# Designing a minibinder for *Hexamita inflata* nicotinamide-nucleotide adenylyltransferase

Target sequence: MKAVVMLCGSFNPVTKAHITMAEKSIKYLKNNQVDVEKAIFIPTNDKYPYKKLQPGIHRSQLIQIACKHSEFAELLELETQDLDHNDFRPTAESIKILKTKYSNNQLYYAMGIDQLAFMCDVGKWSQENIIQMFENCSFIVFQRTQGLGAIEDSKVIDIVRNTPHMKLYLDSQILFTNEDIGAASSTAVRNGDLEHIWEDVQNYIKAHNLY

Starting binder: MNLSEIAEADLSPEEEKRRLYAELERIEGPERAAEFRASIEAEGRPITPAAILEAILRYGAEKGQLEGASDDGEDDIDILERLLDELEAEEAAQ

A model of the two together, with the target as the first chain:
């Protein structure tokens, strides 16, 4: 059964860290004898209420531009499911729908370890949504030792062990890669730190007056 | 306008309340919005922009709609909780 790697997010804009995460997910799974069919980028709907996003058509174009820089470019795809919907939806619902589309695949939700820590924090994600995620996918988790969101792996692993609805999945459905995705962040790019994106991404941003 | 844009805009309190309530109704549906209104009225409190924003955040958290820092470097709830604190302080100073 082939794997599909899922990268969910705002991609506002996409950065080198997002592409690195897709590449390292593919490499990690292949090194563990798991065949990878593709990695899909699933940008958040424009009606996401909790922060300002540039239009999804531009965020999508930026993803496609960024994917061309990858050594695995032929495996990287844009998935517009959420953008094509008439409103935003929770990530767990998006993945449930994707599981129907990819019923013959193993689904892997790729994330930085800071997102895993966020999911464990009381009041951030409901227990019901966490359980629904594990019903449909496994997590593949990357270190983030530099830049915004940096956090120690060992601290987060301890948090998971002490989170009743998460610890059930720790040994079977949470893959800690021990790989770093780098310092790039969309916030840093929006604040003018252009080293986190490629020149053609920068040029598109300038041409459309984004960020 | 998203929630942070509404809270940061220089809107009259009445317009801010209207836009936030429209967002609550859009996000949660008319039934949940009516339940919120009834609960505030039962407490004998006026419906304020801060009360509406707090409900939107609480309901969003319950549904796992808020995102962490890995994509963006600062999570959604931290940004909006600071805005909520500012609204509450302004309303208390009235």
């Amino acid at each position: 059964m082939k794997a599909v790697v899922m990268l969910c997010g705002s991609f506002n804009p996409v950065t080198k860290a997002h592409i690195t995460m897709a590449e390292k997910s593919i490499k990690y799974l292949k090194n563990n004898q798991v065949d990878v069919e593709k990695a899909i980028f699933i940008p958040t709907n424009d009606k996401y209420p909790y922060k300002k996003l540039q239009p999804g058509i531009h965020r999508s174009q930026l993803i496609q531009i960024a994917c061309k820089h990858s050594e695995f470019a032929e495996l990287l795809e844009l998935e517009t499911q959420d953008l094509d919907h008439n409103d935003f939806r929770p990530t767990a619902e998006s993945i449930k729908i994707l599981k129907t589309k990819y019923s013959n695949n193993q689904l892997y939700y790729a994330m930085g370890i800071d997102q895993l820590a966020f999911m464990c924090d009381v009041g951030k994600w409901s227990q019901e949504n966490i359980i629904q995620m594990f019903e449909n996918c496994s997590f593949i988790v990357f270190q983030r030792t530099q830049g915004l969101g940096a956090i120690e792996d060992s601290k987060v692993i301890d948090i998971v062990r002490n989170t009743p609805h998460m610890k059930l999945y720790l040994d079977s459905q949470i893959l800690f890669t021990n790989e770093d995705i780098g310092a790039a962040s969309s916030t840093a790019v929006r604040n003018g730190d252009l080293e986190h994106i490629w020149e053609d991404v920068q040029n598109y941003i300038k041409a459309h007056n984004l960020y | 306008m998203n929630l942070s844009e509404i809270a940061e805009a220089d809107l009259s309190p009445e317009e801010e309340k209207r836009r936030l309530y429209a967002e609550l109704e859009r996000i949660e549906g008319p039934e949940r919005a009516a339940e919120f209104r009834a609960s505030i009225e039962a407490e004998g409190r006026p419906i304020t922009p801060a009360a509406i924003l707090e409900a939107i955040l609480r309901y969003g958290a319950e549904k796992g709609q808020l995102e962490g820092a890995s994509d963006d470097g600062e999570d959604d709830i931290d940004i909006l909780e600071r805005l909520l604190d500012e609204l509450e302080a302004e309303e208390a100073a009235q």

All structures and binding effects described here come from computation, and none is measured.

## The N-terminus and helix 4

What happens when binder Asn2 to Leu and Glu5 to Lys are made together? The mutant is predicted to bind far more weakly, with no reliable placement on the target. In the starting design, Asn2 rests against target Lys51 and Lys52, and Glu5 forms a salt bridge with Lys52. A positive charge beside these lysines is plausibly repelled, though either mutation could be responsible.

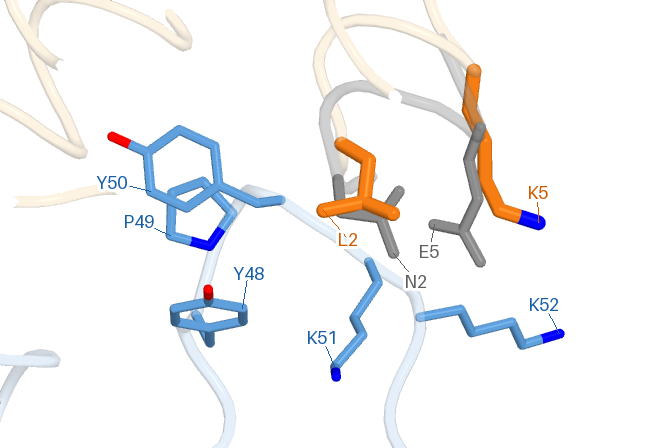
Asn2 to Leu and Glu5 to Lys, overlaid on the earlier pose near target Lys51 and Lys52, with old side chains gray, new ones orange and target residues blue. Here and below, any dashes link polar atoms that lie close in one sampled model; the text counts only contacts that most of the models share.

How does Glu62 to Met, in binder helix 4, compare with the starting design? Predicted binding is much weaker, and again no convincing pose emerges. Glu62 has no stable contact with the target, so the contacts do not explain this loss.

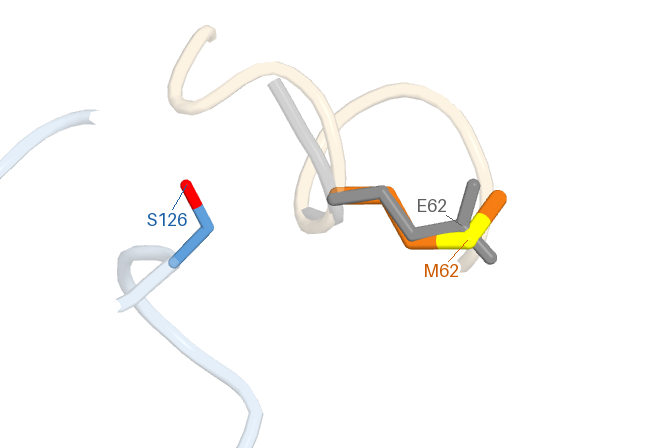
Glu62 to Met, overlaid on the earlier pose near target Ser126.

## The loop between helices 4 and 5

What follows from Ser70 to Ala with Asp71 to Glu? This pair is predicted to bind far more weakly, without a dependable pose. Ser70 only grazes target Gln115, but Asp71 hydrogen-bonds to target His18 and the backbone of Ser10 and Phe11. A longer acid may overshoot those partners, although the missing hydroxyl could also matter.

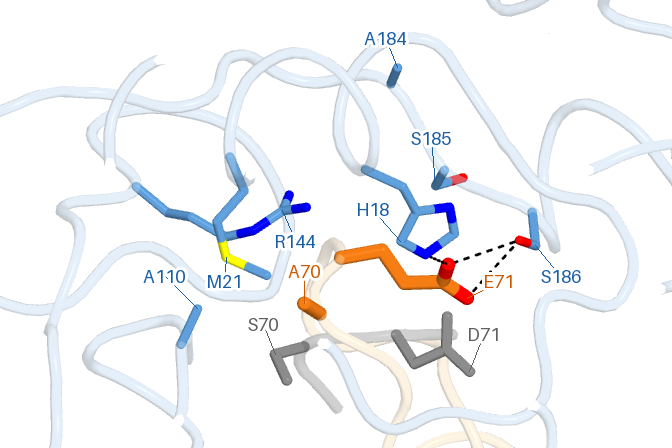
Ser70 to Ala and Asp71 to Glu, with target His18, Arg144 and Ser185.

What about Asp71 to Leu with Ile77 to Asp? The model predicts much weaker binding and finds no trustworthy pose. Leucine cannot make the side-chain hydrogen bonds of Asp71, while aspartate replaces a hydrophobic group lying against target Phe118 and Lys124. Both look mismatched, and the starting design remains the running best.

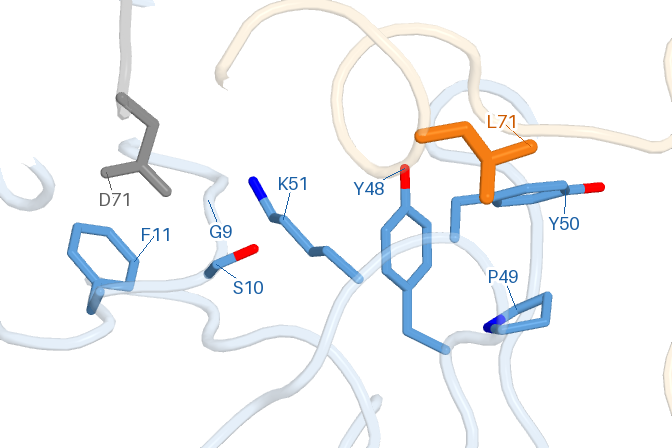
Asp71 to Leu, overlaid on the earlier pose near target Gly9, Ser10 and Phe11.

What does Ala69 to Asp do? The mutant is predicted to bind more tightly and becomes the running best. Ala69 has no lasting contact, whereas Asp69 brushes target Gly9 and Ser10. Elsewhere, binder Glu67 gains contacts with target Pro90 and the Thr91 backbone, while binder Glu5 loses its salt bridge. The benefit may come from the loop settling differently, since the new direct contact is light.

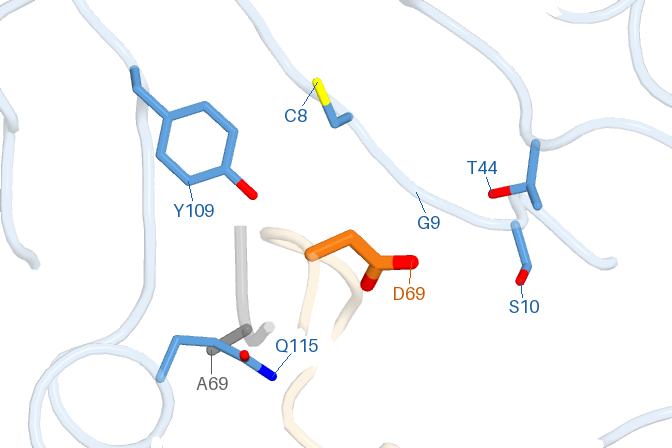
Ala69 to Asp, with the old binder overlaid on the new pose near target Gly9, Ser10 and Gln115.

With Asp69 in place, how does Gln65 to Tyr fare? Tighter binding is predicted, so Tyr65 is carried forward. The glutamine lies against target Tyr50 and Phe88. The tyrosine keeps those contacts, reaches Pro90 and hydrogen-bonds through its backbone to target Tyr48. A broad ring probably covers this aromatic and proline surface better than an amide does.

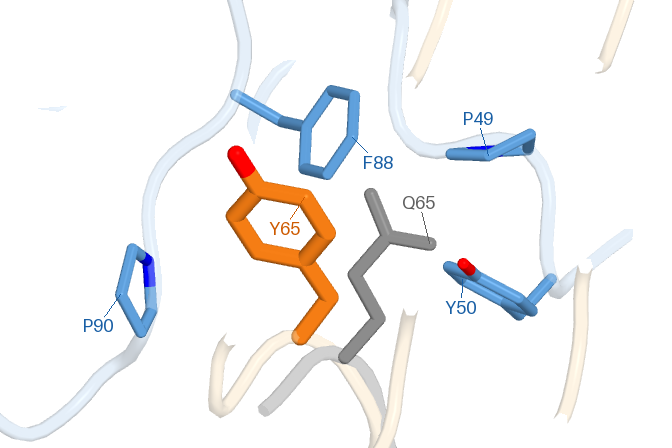
Gln65 to Tyr, with target Tyr50, Phe88 and Pro90.

What comes of Gly68 to Pro with Glu81 to Leu, in helix 5? The pair is predicted to bind more tightly, and both join the running best. Pro68 preserves the glycine's backbone hydrogen bond to target Gln115 and adds packing against Phe118 and Trp125. Leu81 sits against target Phe118 and Lys124, where the glutamate only skims Lys124. Binder Ser70 also gains hydrogen bonds to target Asp114 and Arg144. Added hydrophobic contact and a stiffer loop may both help, but neither mutation can be credited alone.

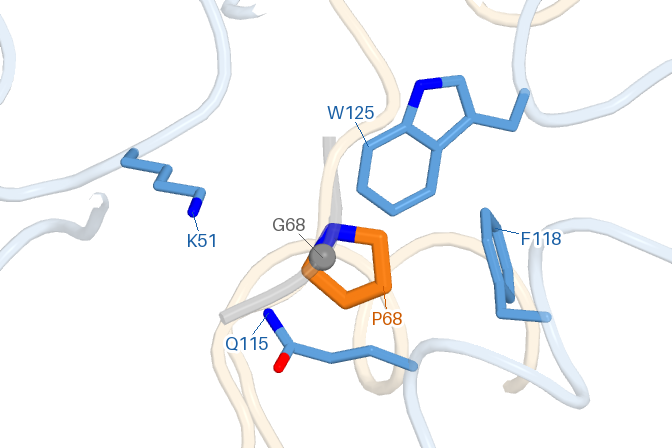
Gly68 to Pro, with target Gln115, Phe118 and Trp125.

## Helix 5 and the stretch leading into it

What is the effect of binder Asp76 to Asn? Binding is predicted to be far weaker. Asp76 lies against target Lys51 and hydrogen-bonds to the Lys52 backbone, whereas asparagine keeps only the Lys51 contact. Binder Glu67 and Ser70 also lose hydrogen bonds. The shapes are nearly identical, which suggests that negative charge matters beside these lysines.

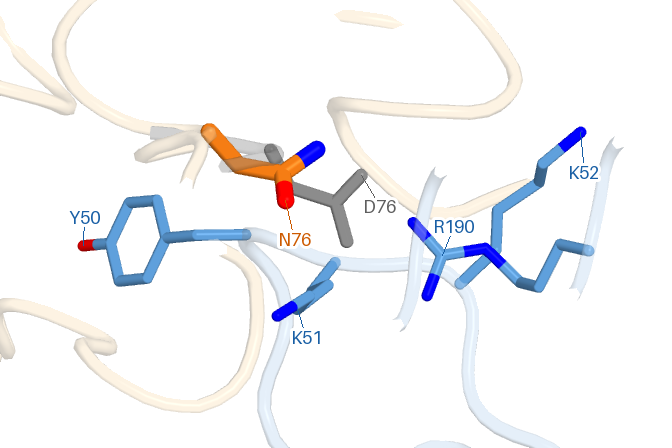
Asp76 to Asn, with target Lys51, Lys52 and Arg190.

How do Asp69 to Tyr and Glu74 to Lys fare together? They are predicted to bind much more weakly than the running best, and the pose shifts. By this stage Asp69 hydrogen-bonds to target Ser10 and forms a salt bridge with Lys51, but tyrosine merely grazes target Cys8 and Gln115. Lys74 keeps the glutamate's contact with target Leu148, exchanging a hydrogen bond to Thr187 for one to the Leu148 backbone. Losing the small acid at 69 is a likely cause, though the charge reversal may contribute.

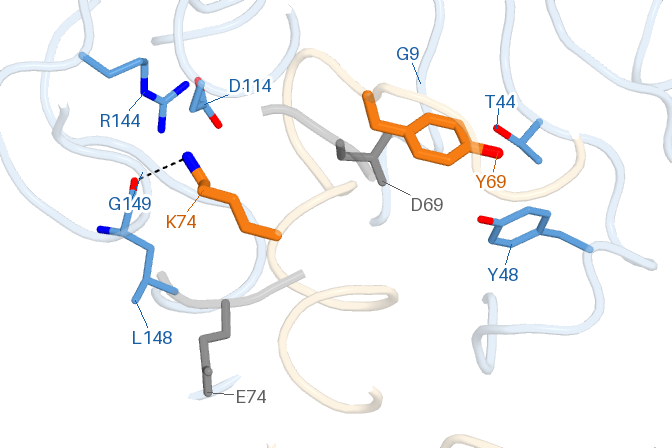
Asp69 to Tyr and Glu74 to Lys, with target Gly9, Asp114, Arg144 and Leu148.

What happens with Glu67 to Asp plus Ser70 to Ala? The prediction is for far weaker binding. Glu67 packs against target Pro90, Thr91 and Trp125, and the shorter aspartate loses that packing while still hydrogen-bonding to Thr91. Ala70 gives up the serine's hydrogen bonds to target Asp114 and Arg144, leaving only glancing contacts. Either loss could account for the result.

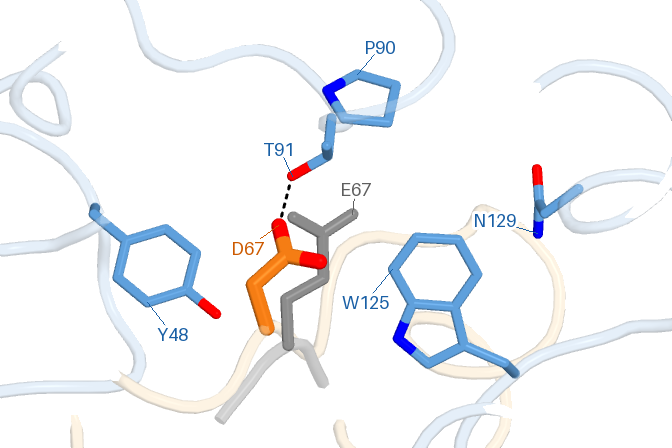
Glu67 to Asp, with target Pro90, Thr91 and Trp125.

What does Lys63 to Arg, in helix 4, change? This mutant is predicted to bind much more weakly. Both side chains are positive and make only faint contact with target Pro90, so the local contacts offer no explanation. The effect may be indirect, as binder Ser70 loses its hydrogen bonds to target Asp114 and Arg144.

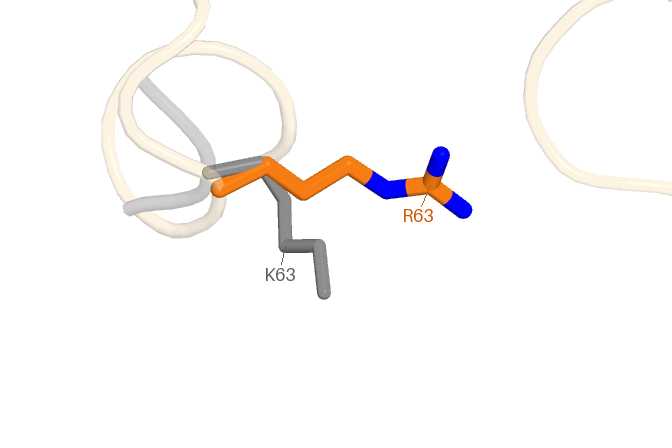
Lys63 to Arg, with no target residue close enough to be drawn.

How does the binder respond to Thr48 to Ser with Glu67 to Leu? It is predicted to bind more tightly, making this the running best. Binder position 48 has no persistent target contact in either form. Leu67 loses the glutamate's hydrogen bonds to target Thr91 and its packing on Pro90 and Trp125. It still rests on Thr91, and its backbone now bonds to target Lys51 as well as Tyr48. Binder Asp72 also gains a hydrogen bond to the target Ala184 backbone. Leucine may avoid the cost of burying a charge, but its contribution is not isolated.

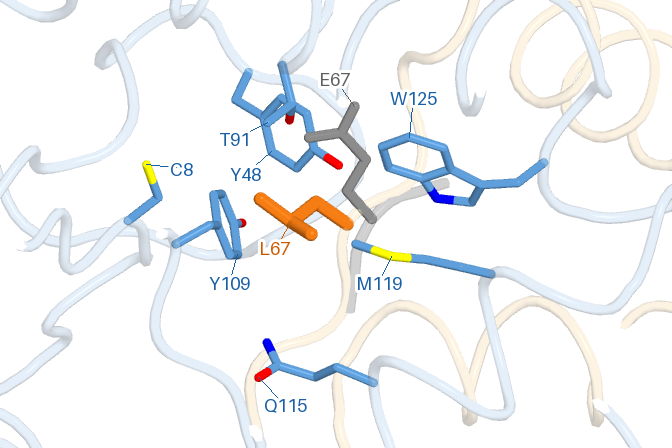
Glu67 to Leu, with target Tyr48, Thr91 and Trp125.

What results from Asp71 to Glu with Ile77 to Leu? Much weaker binding is predicted. In the running best, Asp71 hydrogen-bonds to target Ser185, Thr187 and the Ser186 backbone, but glutamate abandons them for His18. Leu77 retains target Phe118 while losing the isoleucine's contacts with Tyr50 and Lys51, and the binder's N-terminus loses contacts too. Length at 71, branching at 77 or both appear to matter.

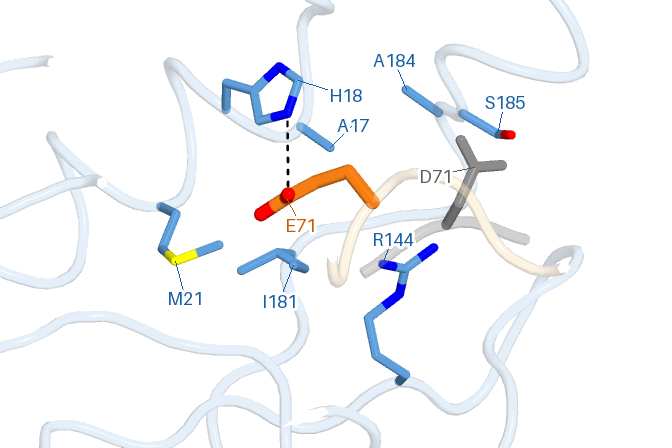
Asp71 to Glu, with target His18, Arg144 and Ser185.

What about Asp76 to Glu? The mutant is predicted to bind far more weakly. Glutamate stays against target Lys51 and gains a salt bridge with Arg190, but loses the hydrogen bond to the Lys52 backbone. Binder Asn2 and Leu3 also lose contacts with target Pro49 and Lys51. Together with the asparagine result, this suggests that position 76 needs both the charge and the short reach of aspartate.

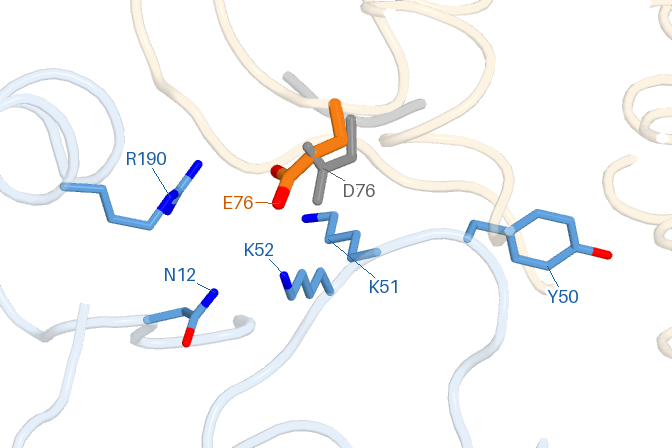
Asp76 to Glu, with target Lys51, Lys52 and Arg190.

How do Leu66 to Phe and Ile77 to Asp compare with the running best? Their predicted binding is much weaker. Phe66 keeps the leucine's contacts with target Tyr50, Phe118 and Trp125 and adds Tyr48. Asp77 touches only Lys51, giving up the isoleucine's packing on Tyr50 and Phe118. A charge between these rings is the likelier problem, though the bulkier Phe66 may share the blame.

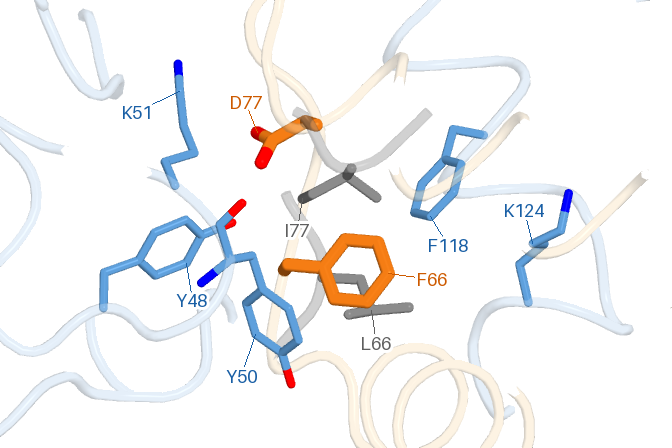
Leu66 to Phe and Ile77 to Asp, with target Tyr50, Lys51 and Phe118.

## The whole interface

The best design overall carries Thr48 to Ser, Gln65 to Tyr, Glu67 to Leu, Gly68 to Pro, Ala69 to Asp and Glu81 to Leu. It is predicted to bind far more tightly than the starting design, with a confidently modelled interface.

Final binder: MNLSEIAEADLSPEEEKRRLYAELERIEGPERAAEFRASIEAEGRPISPAAILEAILRYGAEKGYLLPDSDDGEDDIDILLRLLDELEAEEAAQ

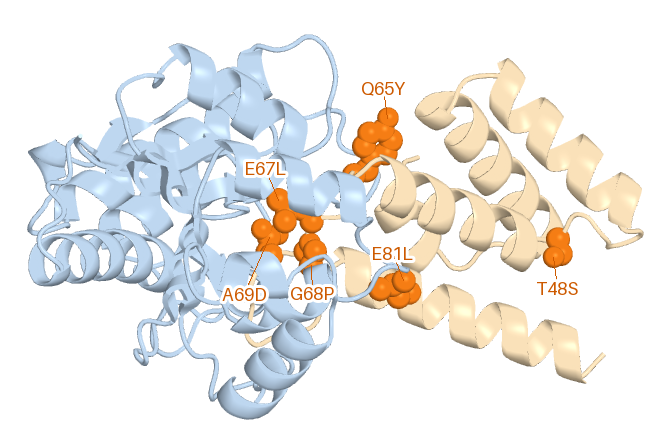
The final complex, with the target pale blue, the binder pale orange and side chains that differ from the start as orange spheres.

The predictions favor a binder whose loop begins with hydrophobic residues and continues with short polar ones. An aromatic at binder position 65 covers target Tyr50, Phe88 and Pro90. Binder Leu66, Pro68, Ile77 and Leu80 pack around target Tyr50 and Phe118, with Leu67 against target Thr91 and Leu81 against target Lys124.

On the polar side, they favor aspartate at binder positions 69 and 76, near target Ser10, Lys51 and Lys52. Binder Ser70 bonds to target Asp114 and Arg144, binder Asp71 to target Ser185 through Thr187, and binder Asp72 to target Arg144. Binder Glu5 and Glu8 face target Lys52.

The clearest changes to avoid are neutralizing or lengthening Asp76, methionine at 62 and arginine at 63, each tested singly. Paired mutations also argue, less directly, against replacing Ser70, Asp71 or Ile77, putting a large ring at 69, or placing a positive charge at 5.